# Fitting a minibinder to proteasome assembly chaperone 3

The surface this binder covers is a stretch of beta strands and neighbouring loops, with exposed hydrophobic side chains among charged and polar groups. It belongs to proteasome assembly chaperone 3 from Entelegynae spiders, and the sequence used may be a single domain. The 68-residue minibinder lays two helices across it.

Target sequence: MKDIEQRWDISSKTGKGVVGGRCTEIAVTEFRNKYFIIITDCGKIGSMVQVQMENSSGETICNSKVLFGIDKPEVLAVASSLAEICKFRKTVVFGLSLKLYSGQTVKELKDLLIEVIGAEQST

Starting binder: QNLENMSLEELEELLDELIELAEEIQENYEPGKDDEEYYKRYQKLSKKIIEVVKAYEKKQKKEKKKNQ

In silico complex, binder last:
Amino acid sequence: MKDIEQRWDISSKTGKGVVGGRCTEIAVTEFRNKYFIIITDCGKIGSMVQVQMENSSGETICNSKVLFGIDKPEVLAVASSLAEICKFRKTVVFGLSLKLYSGQTVKELKDLLIEVIGAEQST
Amino acid sequence: QNLENMSLEELEELLDELIELAEEIQENYEPGKDDEEYYKRYQKLSKKIIEVVKAYEKKQKKEKKKNQ
């Protein structure tokens, strides 16, 4: 019983779901100065994307760039969208590897990421 | 290596240094010219970064259990 539930330990923010028809894993690690969020449907990391959230005059500005790896516009778009939706108050570094980067992928990832982050509320 | 003996602060500092190195490599990369060297660096550095993140997560998780 406890062994089955350990993959969803409340001190660890991880989760699995189906995104774009593929089994996708999310792992969130909170550092003092950033979040590191791994999202993969293949067990590898293809890109690391930094998203910085800045407040200026009451508005949040999202600045993103590929730190390392595959530098594609759709990768940046997914990372920026997730960071904006989840309203992170720190810099986020995403480790991303997905078969498909699309608008539907963003919608499904959003739901899974919110579930993973919000798991603390249900316990 | 010695990740297990590092504090959370030391691990976070190391991660920041590795990310800065990754940025420098990415900014200097010229596709089609330095591909082989870039992919070797990418493979080594990305692996190291993930190892640091996992070491941090493990230590952080252990510290959270003590505080509960």
């Amino acid at each position: 019983m406890k062994d089955i539930e350990q993959r969803w330990d409340i001190s660890s923010k991880t989760g699995k779901g189906v995104v774009g028809g593929r089994c996708t894993e999310i792992a969130v690690t909170e550092f003092r100065n950033k979040y590191f969020i791994i999202i993969t449907d293949c067990g590898k990391i293809g890109s690391m994307v930094q998203v910085q959230m800045e407040n200026s005059s009451g508005e949040t500005i999202c600045n993103s760039k590929v730190l390392f790896g595959i530098d594609k516009p759709e990768v940046l778009a997914v990372a920026s969208s997730l960071a904006e939706i989840c309203k992170f108050r720190k810099t986020v570094v995403f480790g991303l590897s997905l078969k498909l980067y699309s608008g539907q992928t963003v919608k499904e990832l959003k739901d899974l990421l919110i579930e993973v982050i919000g798991a603390e509320q249900s316990t | 290596q010695n990740l297990e003996n590092m504090s959370l602060e030391e691990l976070e500092e190391l991660l920041d240094e590795l990310i800065e190195l990754a940025e420098e490599i990415q900014e200097n990369y010229e596709p089609g010219k330095d591909d082989e060297e870039y992919y070797k660096r990418y493979q080594k550095l990305s692996k190291k970064i993930i190892e640091v993140v996992k070491a941090y997560e493990k230590k952080q998780k252990k510290e959270k259990k003590k505080n509960q």

All structures and outcomes here are computed predictions that no experiment has verified. Each variant is built from the best design so far and compared with it.

## Glu12 to Lys, Leu15 to Glu

On the binder's first helix, Glu12 hydrogen-bonds to the target's Arg32 and Asn33, while Leu15 rests against its Phe31 and Phe36. Where should this variant rank in predicted binding? Far below the starting design.

The binder adopts a different pose, with Lys12 hydrogen-bonding to target Thr29 and Glu30, and Glu15 to Ser12 and Thr29. Reversing one charge and placing another beside aromatic rings probably disfavors the original arrangement.

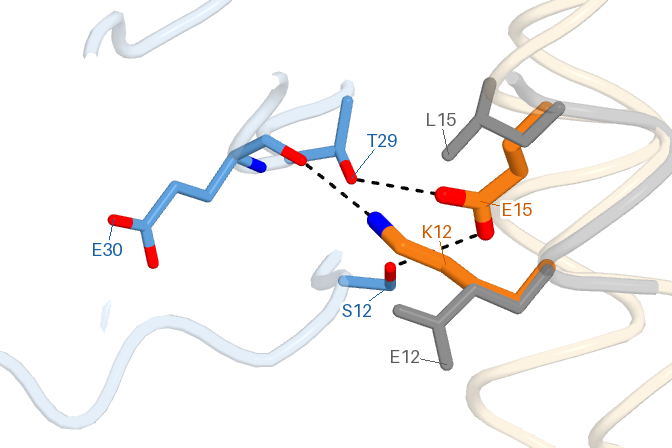
Glu12 to Lys and Leu15 to Glu, with the old binder overlaid on the new pose: old side chains gray, new ones orange, and target Ser12, Thr29 and Glu30 blue. Dashes in these pictures mark polar contacts in a single prediction; the text counts only contacts that most of the models share.

## Ile25 to Tyr, Tyr38 to Val, Ile49 to Tyr, Glu57 to Gln

Binder Ile25 and Tyr38, one on each helix, touch target Phe68. Along the second helix, Ile49 meets target Phe36 and Met48, and Glu57 hydrogen-bonds to Ser12. Does predicted binding improve? No, it declines sharply.

No reliable pose emerges. The tyrosines may be too bulky for spaces that suit isoleucine.

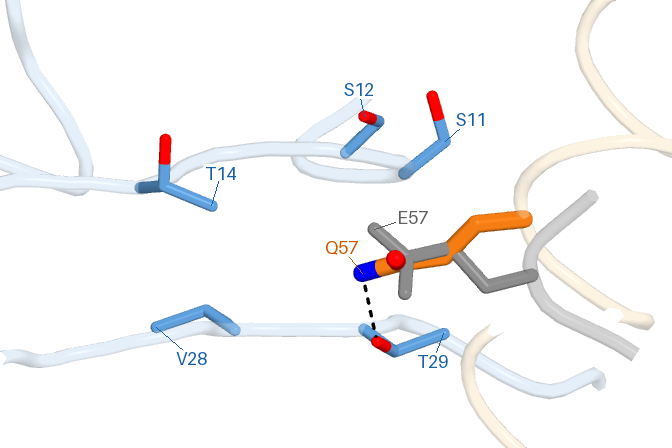
Glu57 to Gln near target Ser12, Thr14 and Thr29.

## Glu9 to Leu, Ala22 to Leu

In the first helix, Glu9 grazes target Arg32 and Ala22 sits against Phe68. Do two leucines raise, lower or preserve predicted binding? They lower it greatly.

Leu22 meets target Leu67 instead, and binder Ile25 and Gln26 lose their packing against Phe68. The larger side chain may prop the helix away from that ring.

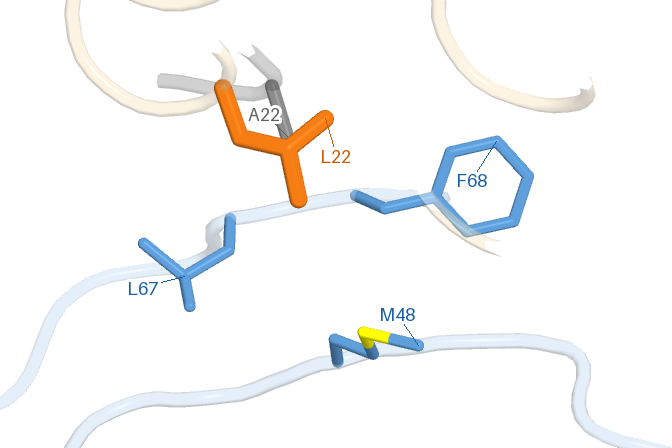
Ala22 to Leu beside target Met48, Leu67 and Phe68.

## Glu12 to Asp, Ile50 to Gln

Binder Glu12 contacts the target loop from Phe31 to Asn33, and Ile50 lies on the strand residues Phe36 and Ile38. Is this variant expected to bind more tightly or more loosely? More tightly, and both replacements carry forward.

Asp12 keeps contact with target Phe31 and the Arg32 backbone. Gln50 hydrogen-bonds to the target's Gly43 backbone and leans on its Ile45. Elsewhere, binder Ile19 gains contact with Met48, though some hydrogen bonds disappear. Glutamine's amide may help by pairing with a loop backbone, which isoleucine's side chain cannot do, but neither replacement is tested alone.

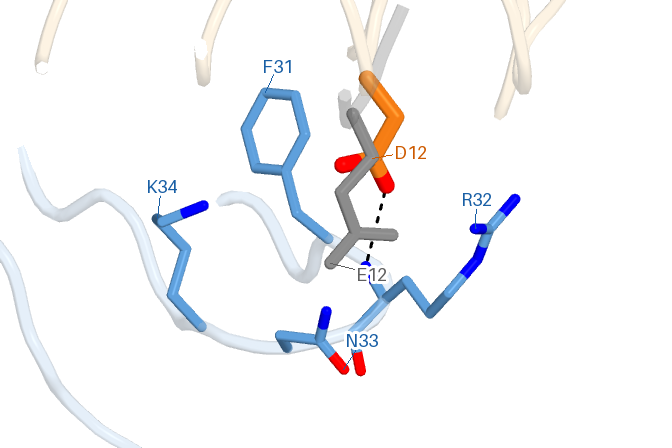
Glu12 to Asp beside target Phe31, Arg32, Asn33 and Lys34.

## Gln50 to Pro, Val53 to Asn

Binder Gln50 reaches target Gly43 and Ile45, while Val53, a turn further along, touches Phe31 and Phe36. True or false: this pair is predicted to cost binding. True, and the loss is large.

Pro50 gives up the Gly43 bond, and Asn53 trades Phe31 for a hydrogen bond to target Thr29. Proline probably strains the helix, while asparagine may suit the aromatic patch poorly.

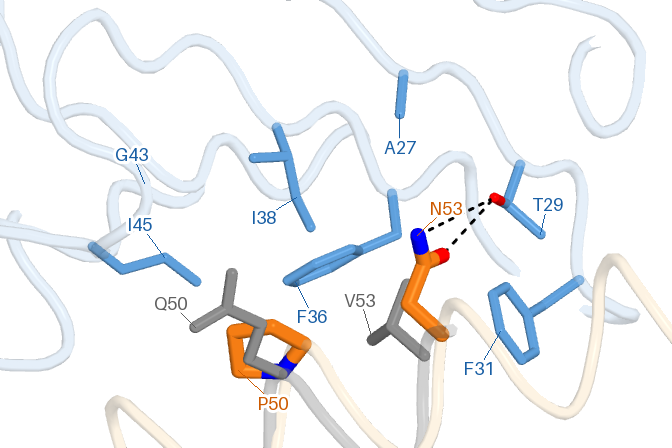
Gln50 to Pro and Val53 to Asn near target Thr29, Phe31, Phe36 and Ile45.

## Gln26 to Tyr, Tyr38 to Leu, Leu45 to Lys, Val53 to Thr

Binder Gln26, Tyr38 and Leu45 surround target Phe68, the first two also hydrogen-bonding to the Gly69 backbone. Val53 touches target Phe31 and Phe36. How does predicted binding rank? Far below the best design so far.

The binder cannot be placed with confidence. Disrupted backbone bonds and a charge beside Phe68 are both plausible causes.

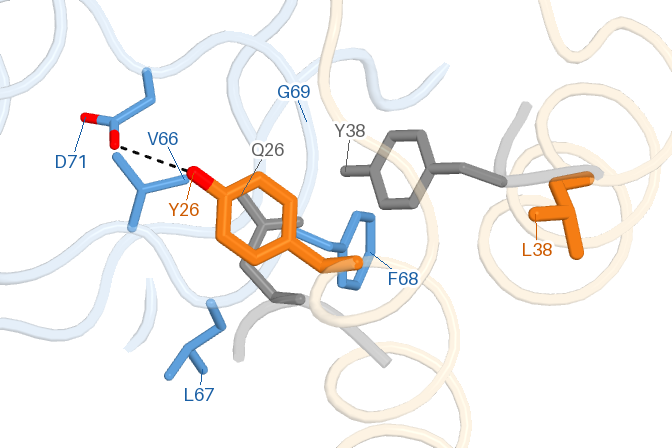
Gln26 to Tyr and Tyr38 to Leu around target Leu67, Phe68 and Gly69.

## Ala22 to Met, Glu23 to Pro, Tyr38 to Asn, Gln60 to Val

Binder Ala22 and Tyr38 touch target Phe68, Glu23 forms a salt bridge with Lys65, and Gln60 hydrogen-bonds to the Glu30 backbone. Is modelled binding any better? No, it is much worse.

Met22 lands on target Met48 and Leu67, while the other three new residues make little or no contact. Lost polar links and a proline within the helix probably both contribute.

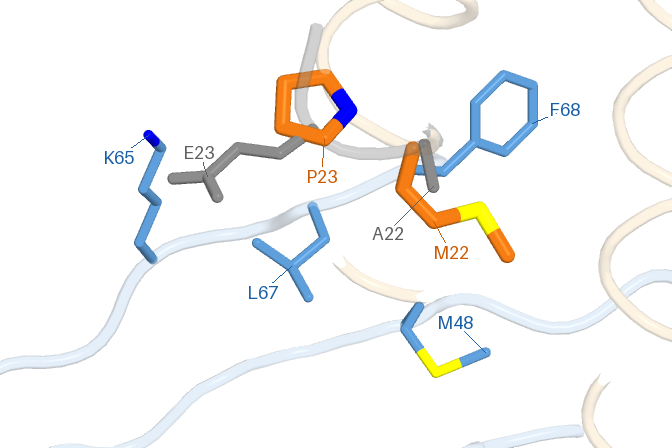
Ala22 to Met and Glu23 to Pro near target Met48, Lys65, Leu67 and Phe68.

## Leu15 to Asn, Glu23 to Lys, Tyr42 to His, Tyr56 to Phe

On the first helix, Leu15 touches target Phe31 and Phe36, and Glu23 pairs with Lys65. On the second, Tyr42 hydrogen-bonds to the target's Gly46 backbone beside Phe68, and Tyr56 covers Thr29 and Phe31. Does predicted binding rise, fall or hold? It rises, and all four replacements are kept.

Asn15 stays on target Phe31 and adds a hydrogen bond to Lys34. His42 retains the Gly46 bond and Phe68 contact, Phe56 keeps tyrosine's partners, and Lys23 rests on target Leu67 without the salt bridge. The new hydrogen bond or better-fitting smaller rings may explain the gain, but the credit cannot be divided.

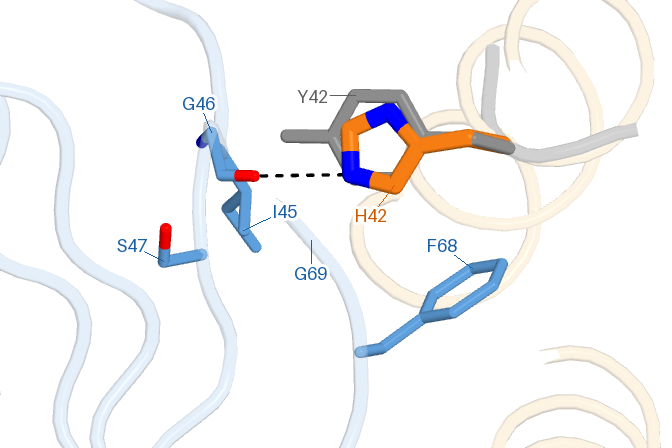
Tyr42 to His beside target Gly46, Phe68 and Gly69.

## Glu9 to Gln, His42 to Phe, Leu45 to Ala, Val53 to Met

Binder Glu9 only brushes target Arg32. His42 bonds to target Gly46, Leu45 touches Phe68, and Val53 nestles among Phe31, Phe36 and Ile38. Should binding be tighter or looser? Much looser, by prediction.

There is no dependable pose to inspect. Phenylalanine cannot make histidine's hydrogen bond, alanine may leave a cavity, and methionine may crowd its site.

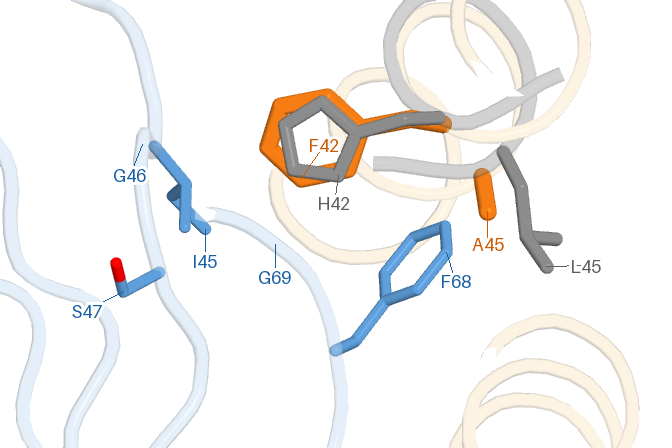
His42 to Phe and Leu45 to Ala near target Gly46 and Phe68.

## Ala22 to Phe, Ile25 to Val, Tyr38 to Trp, Phe56 to Glu

Binder Ala22 and Ile25 flank target Phe68, Tyr38 bonds to Gly69, and Phe56 covers Thr29 and Phe31. True or false: modelled binding suffers. True, severely.

The binder's placement becomes uncertain. Larger rings may overfill the space around Phe68, while glutamate would put a charge against Phe31.

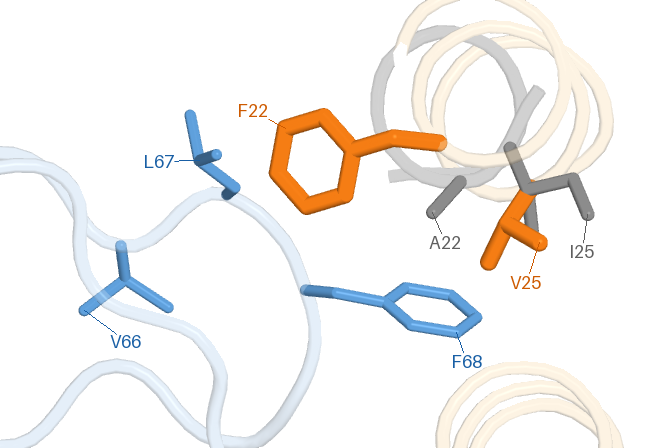
Ala22 to Phe and Ile25 to Val, overlaid on the earlier pose, near target Val66, Leu67 and Phe68.

## Gln26 to Asn, Leu45 to Ile

Both binder residues touch target Phe68, and Gln26 also hydrogen-bonds to the Gly69 backbone. Where does this pair rank in computed binding? Below the best design so far.

Both new residues still meet Phe68, but the shorter Asn26 bonds to the target's Leu67 backbone instead. Exact reach and shape seem to matter here, even when the chemistry is conserved.

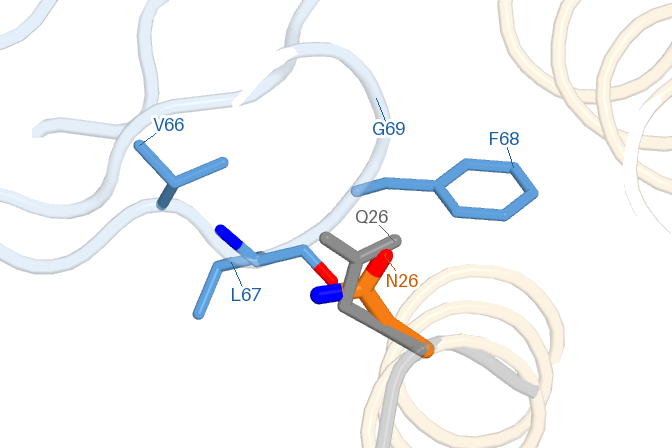
Gln26 to Asn beside target Leu67, Phe68 and Gly69.

## Asn15 to Ser, Ser46 to Gln

Binder Asn15 touches target Phe31 and bonds to Lys34, while Ser46, on the second helix, skims target Ile45 and Phe68. Does predicted binding improve? No, it drops steeply.

Ser15 keeps both partners and Gln46 settles against Ile45. Binder His42 and Val53 lose packing with target Gly46 and Ile38, respectively, but other contacts appear, so the size of the drop is unexplained.

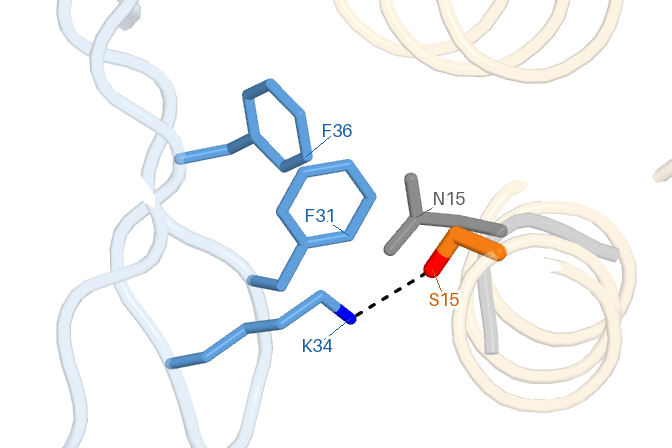
Asn15 to Ser among target Phe31, Lys34 and Phe36.

## Tyr39 to Trp, Glu57 to Met

On the second helix, Tyr39 lightly touches target Ile70, and Glu57 just reaches Ser12, Thr14 and Thr29. Do these replacements raise, lower or preserve expected binding? They lower it by a wide margin.

No trustworthy pose results, and the faint original contacts do not explain why.

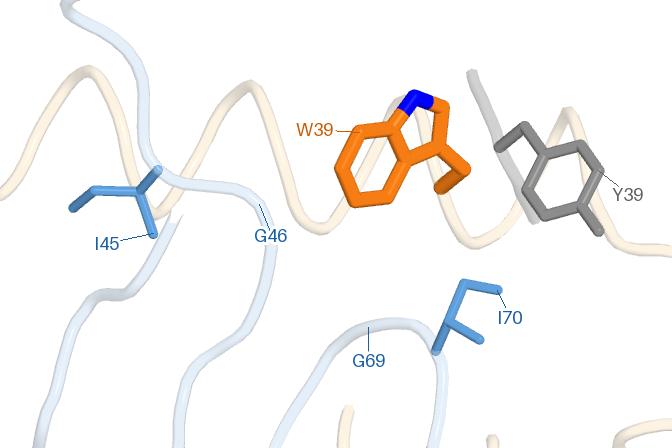
Tyr39 to Trp, overlaid on the earlier pose, near target Ile45, Gly69 and Ile70.

## Asp16 to Ser, Ser46 to Thr

Binder Asp16 forms a salt bridge from the first helix to target Lys34, and Ser46 skims Ile45 and Phe68. Is predicted binding tighter or looser? Neither; it is about the same, and the variant is not kept.

Ser16 hydrogen-bonds to Lys34, and Thr46 makes fuller contact with Ile45 and Phe68. Threonine's extra methyl may offset the lost charge pair, or both changes may matter little.

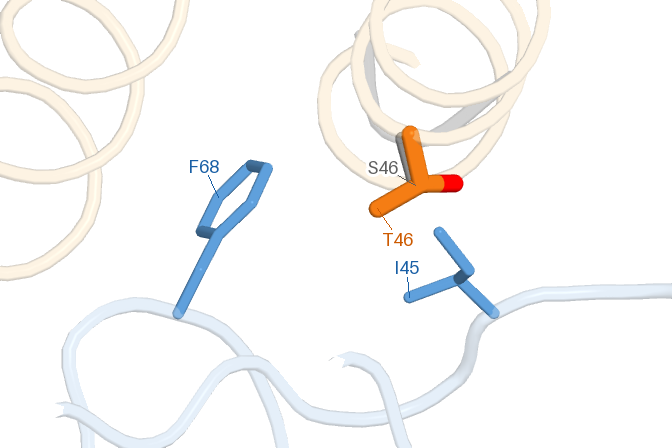
Ser46 to Thr beside target Ile45 and Phe68.

## Lys23 to Asp, Ile49 to Arg

Binder Lys23 lies along target Leu67, and Ile49 sits on Phe36 and Met48. True or false: this variant should lose binding. True, the predicted loss is large.

No convincing pose is found. Arginine would bring a charge into a hydrophobic patch, and aspartate lacks the long carbon chain that probably lets lysine rest on Leu67.

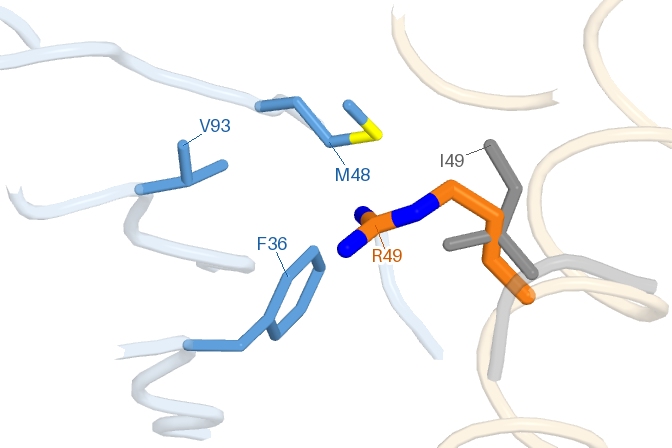
Ile49 to Arg, overlaid on the earlier pose, near target Phe36, Met48 and Val93.

## Glu13 to Asp, Glu57 to Met

Binder Glu13, on the first helix, has no lasting target contact, and Glu57 grazes target Ser12, Thr14 and Thr29. How does modelled binding rank? About level with the best design so far, which stays.

Asp13 forms a salt bridge with target Arg32, and Met57 lies against Ser12, Ala27 and Thr29, while binder Gln60 loses its backbone bond. Methionine's acceptance here suggests that Trp39 caused the earlier loss, unless Asp13 is compensating.

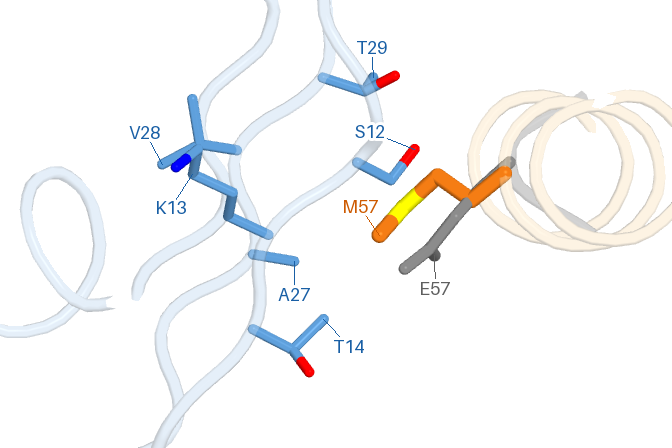
Glu57 to Met near target Ser12, Ala27 and Thr29.

## Ile19 to Gly, Glu57 to Pro

From the first helix, Ile19 presses on target Lys34, Phe36 and Met48, while Glu57 makes only glancing contact around Ser12. Is computed binding improved? No, it is far weaker.

The pose is unresolved. Glycine removes a hydrophobic side chain, and both glycine and proline tend to destabilize helices, so packing and fold may suffer together.

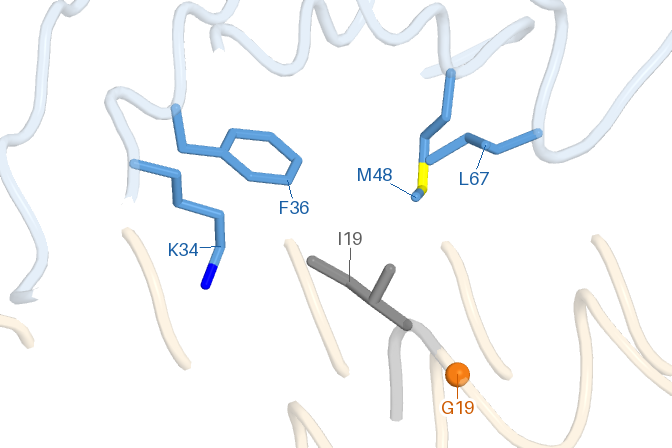
Ile19 to Gly, overlaid on the earlier pose, near target Lys34, Phe36 and Met48.

## Tyr38 to Ile, Glu57 to Gln

Binder Tyr38 hydrogen-bonds to the target's Gly69 backbone, and Glu57 brushes its Ser12, Thr14 and Thr29. Does predicted binding rise, fall or hold? It falls a long way.

No reliable pose remains. Isoleucine cannot replace tyrosine's hydroxyl bond, which seems the likelier cause, although Gln57 cannot be ruled out.

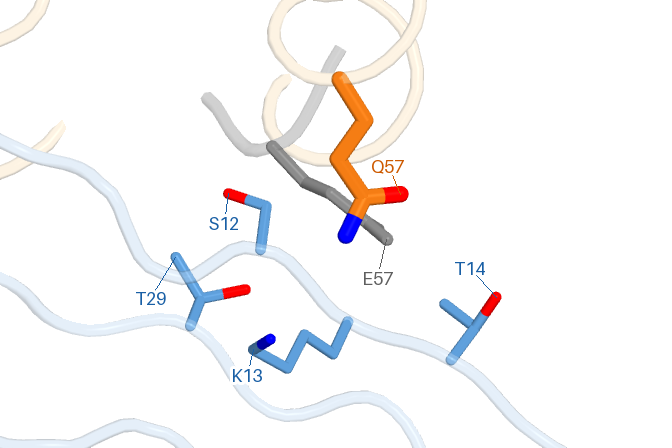
Glu57 to Gln beside target Ser12, Lys13, Thr14 and Thr29.

## Lys23 to Arg, Lys64 to Trp

Binder Lys23 rests on target Leu67, and Lys64, late in the second helix, forms a salt bridge with target Asp9. Is the variant expected to bind more tightly or more loosely? Neither; it does about as well and is not carried forward.

Arg23 hardly reaches Leu67, and Trp64 finds no stable partner, suggesting that both original contacts are dispensable.

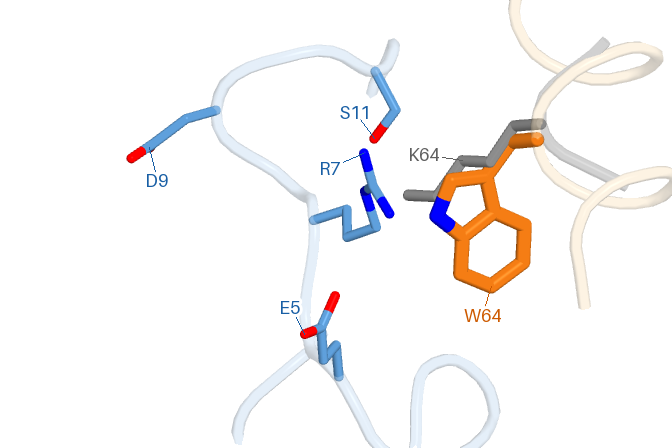
Lys64 to Trp near target Glu5, Arg7, Asp9 and Ser11.

## The resulting design

The overall best design is: QNLENMSLEELDELNDELIELAKEIQENYEPGKDDEEYYKRHQKLSKKIQEVVKAFEKKQKKEKKKNQ

It carries Glu12 to Asp, Leu15 to Asn, Glu23 to Lys, Tyr42 to His, Ile50 to Gln and Tyr56 to Phe. It is predicted to bind better than the starting design, and its interface is modelled with confidence.

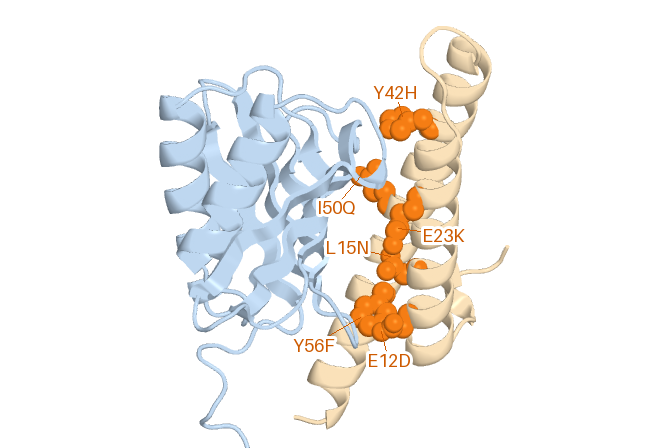
The final complex, with the target pale blue, the binder pale orange and the changed side chains as orange spheres.

## What this target wants

The predictions favor closely fitted hydrophobic side chains over two patches. Target Phe68 is enclosed by the binder's small Ala22, aliphatic Ile25 and Leu45, and the ring of His42. The patch around target Phe31, Phe36 and Met48 takes binder Ile19, Ile49, Val53 and an aromatic residue at 56.

Around these, the favored polar residues have the reach to bond with target backbone: binder Gln26 and Tyr38 to Gly69, His42 to Gly46, Gln50 to Gly43, and Asp12 to Arg32. Binder positions 15 and 16 supply polar partners for target Lys34, while 13, 57 and 64 appear to allow some freedom.

The predictions argue against enlarging Ala22, replacing Tyr38, placing charges on either hydrophobic patch, and putting proline or glycine within the helices. Because every variant changes several residues, these preferences are inferred from combinations, and the firmest are those that recur, at binder positions 22, 38 and 53.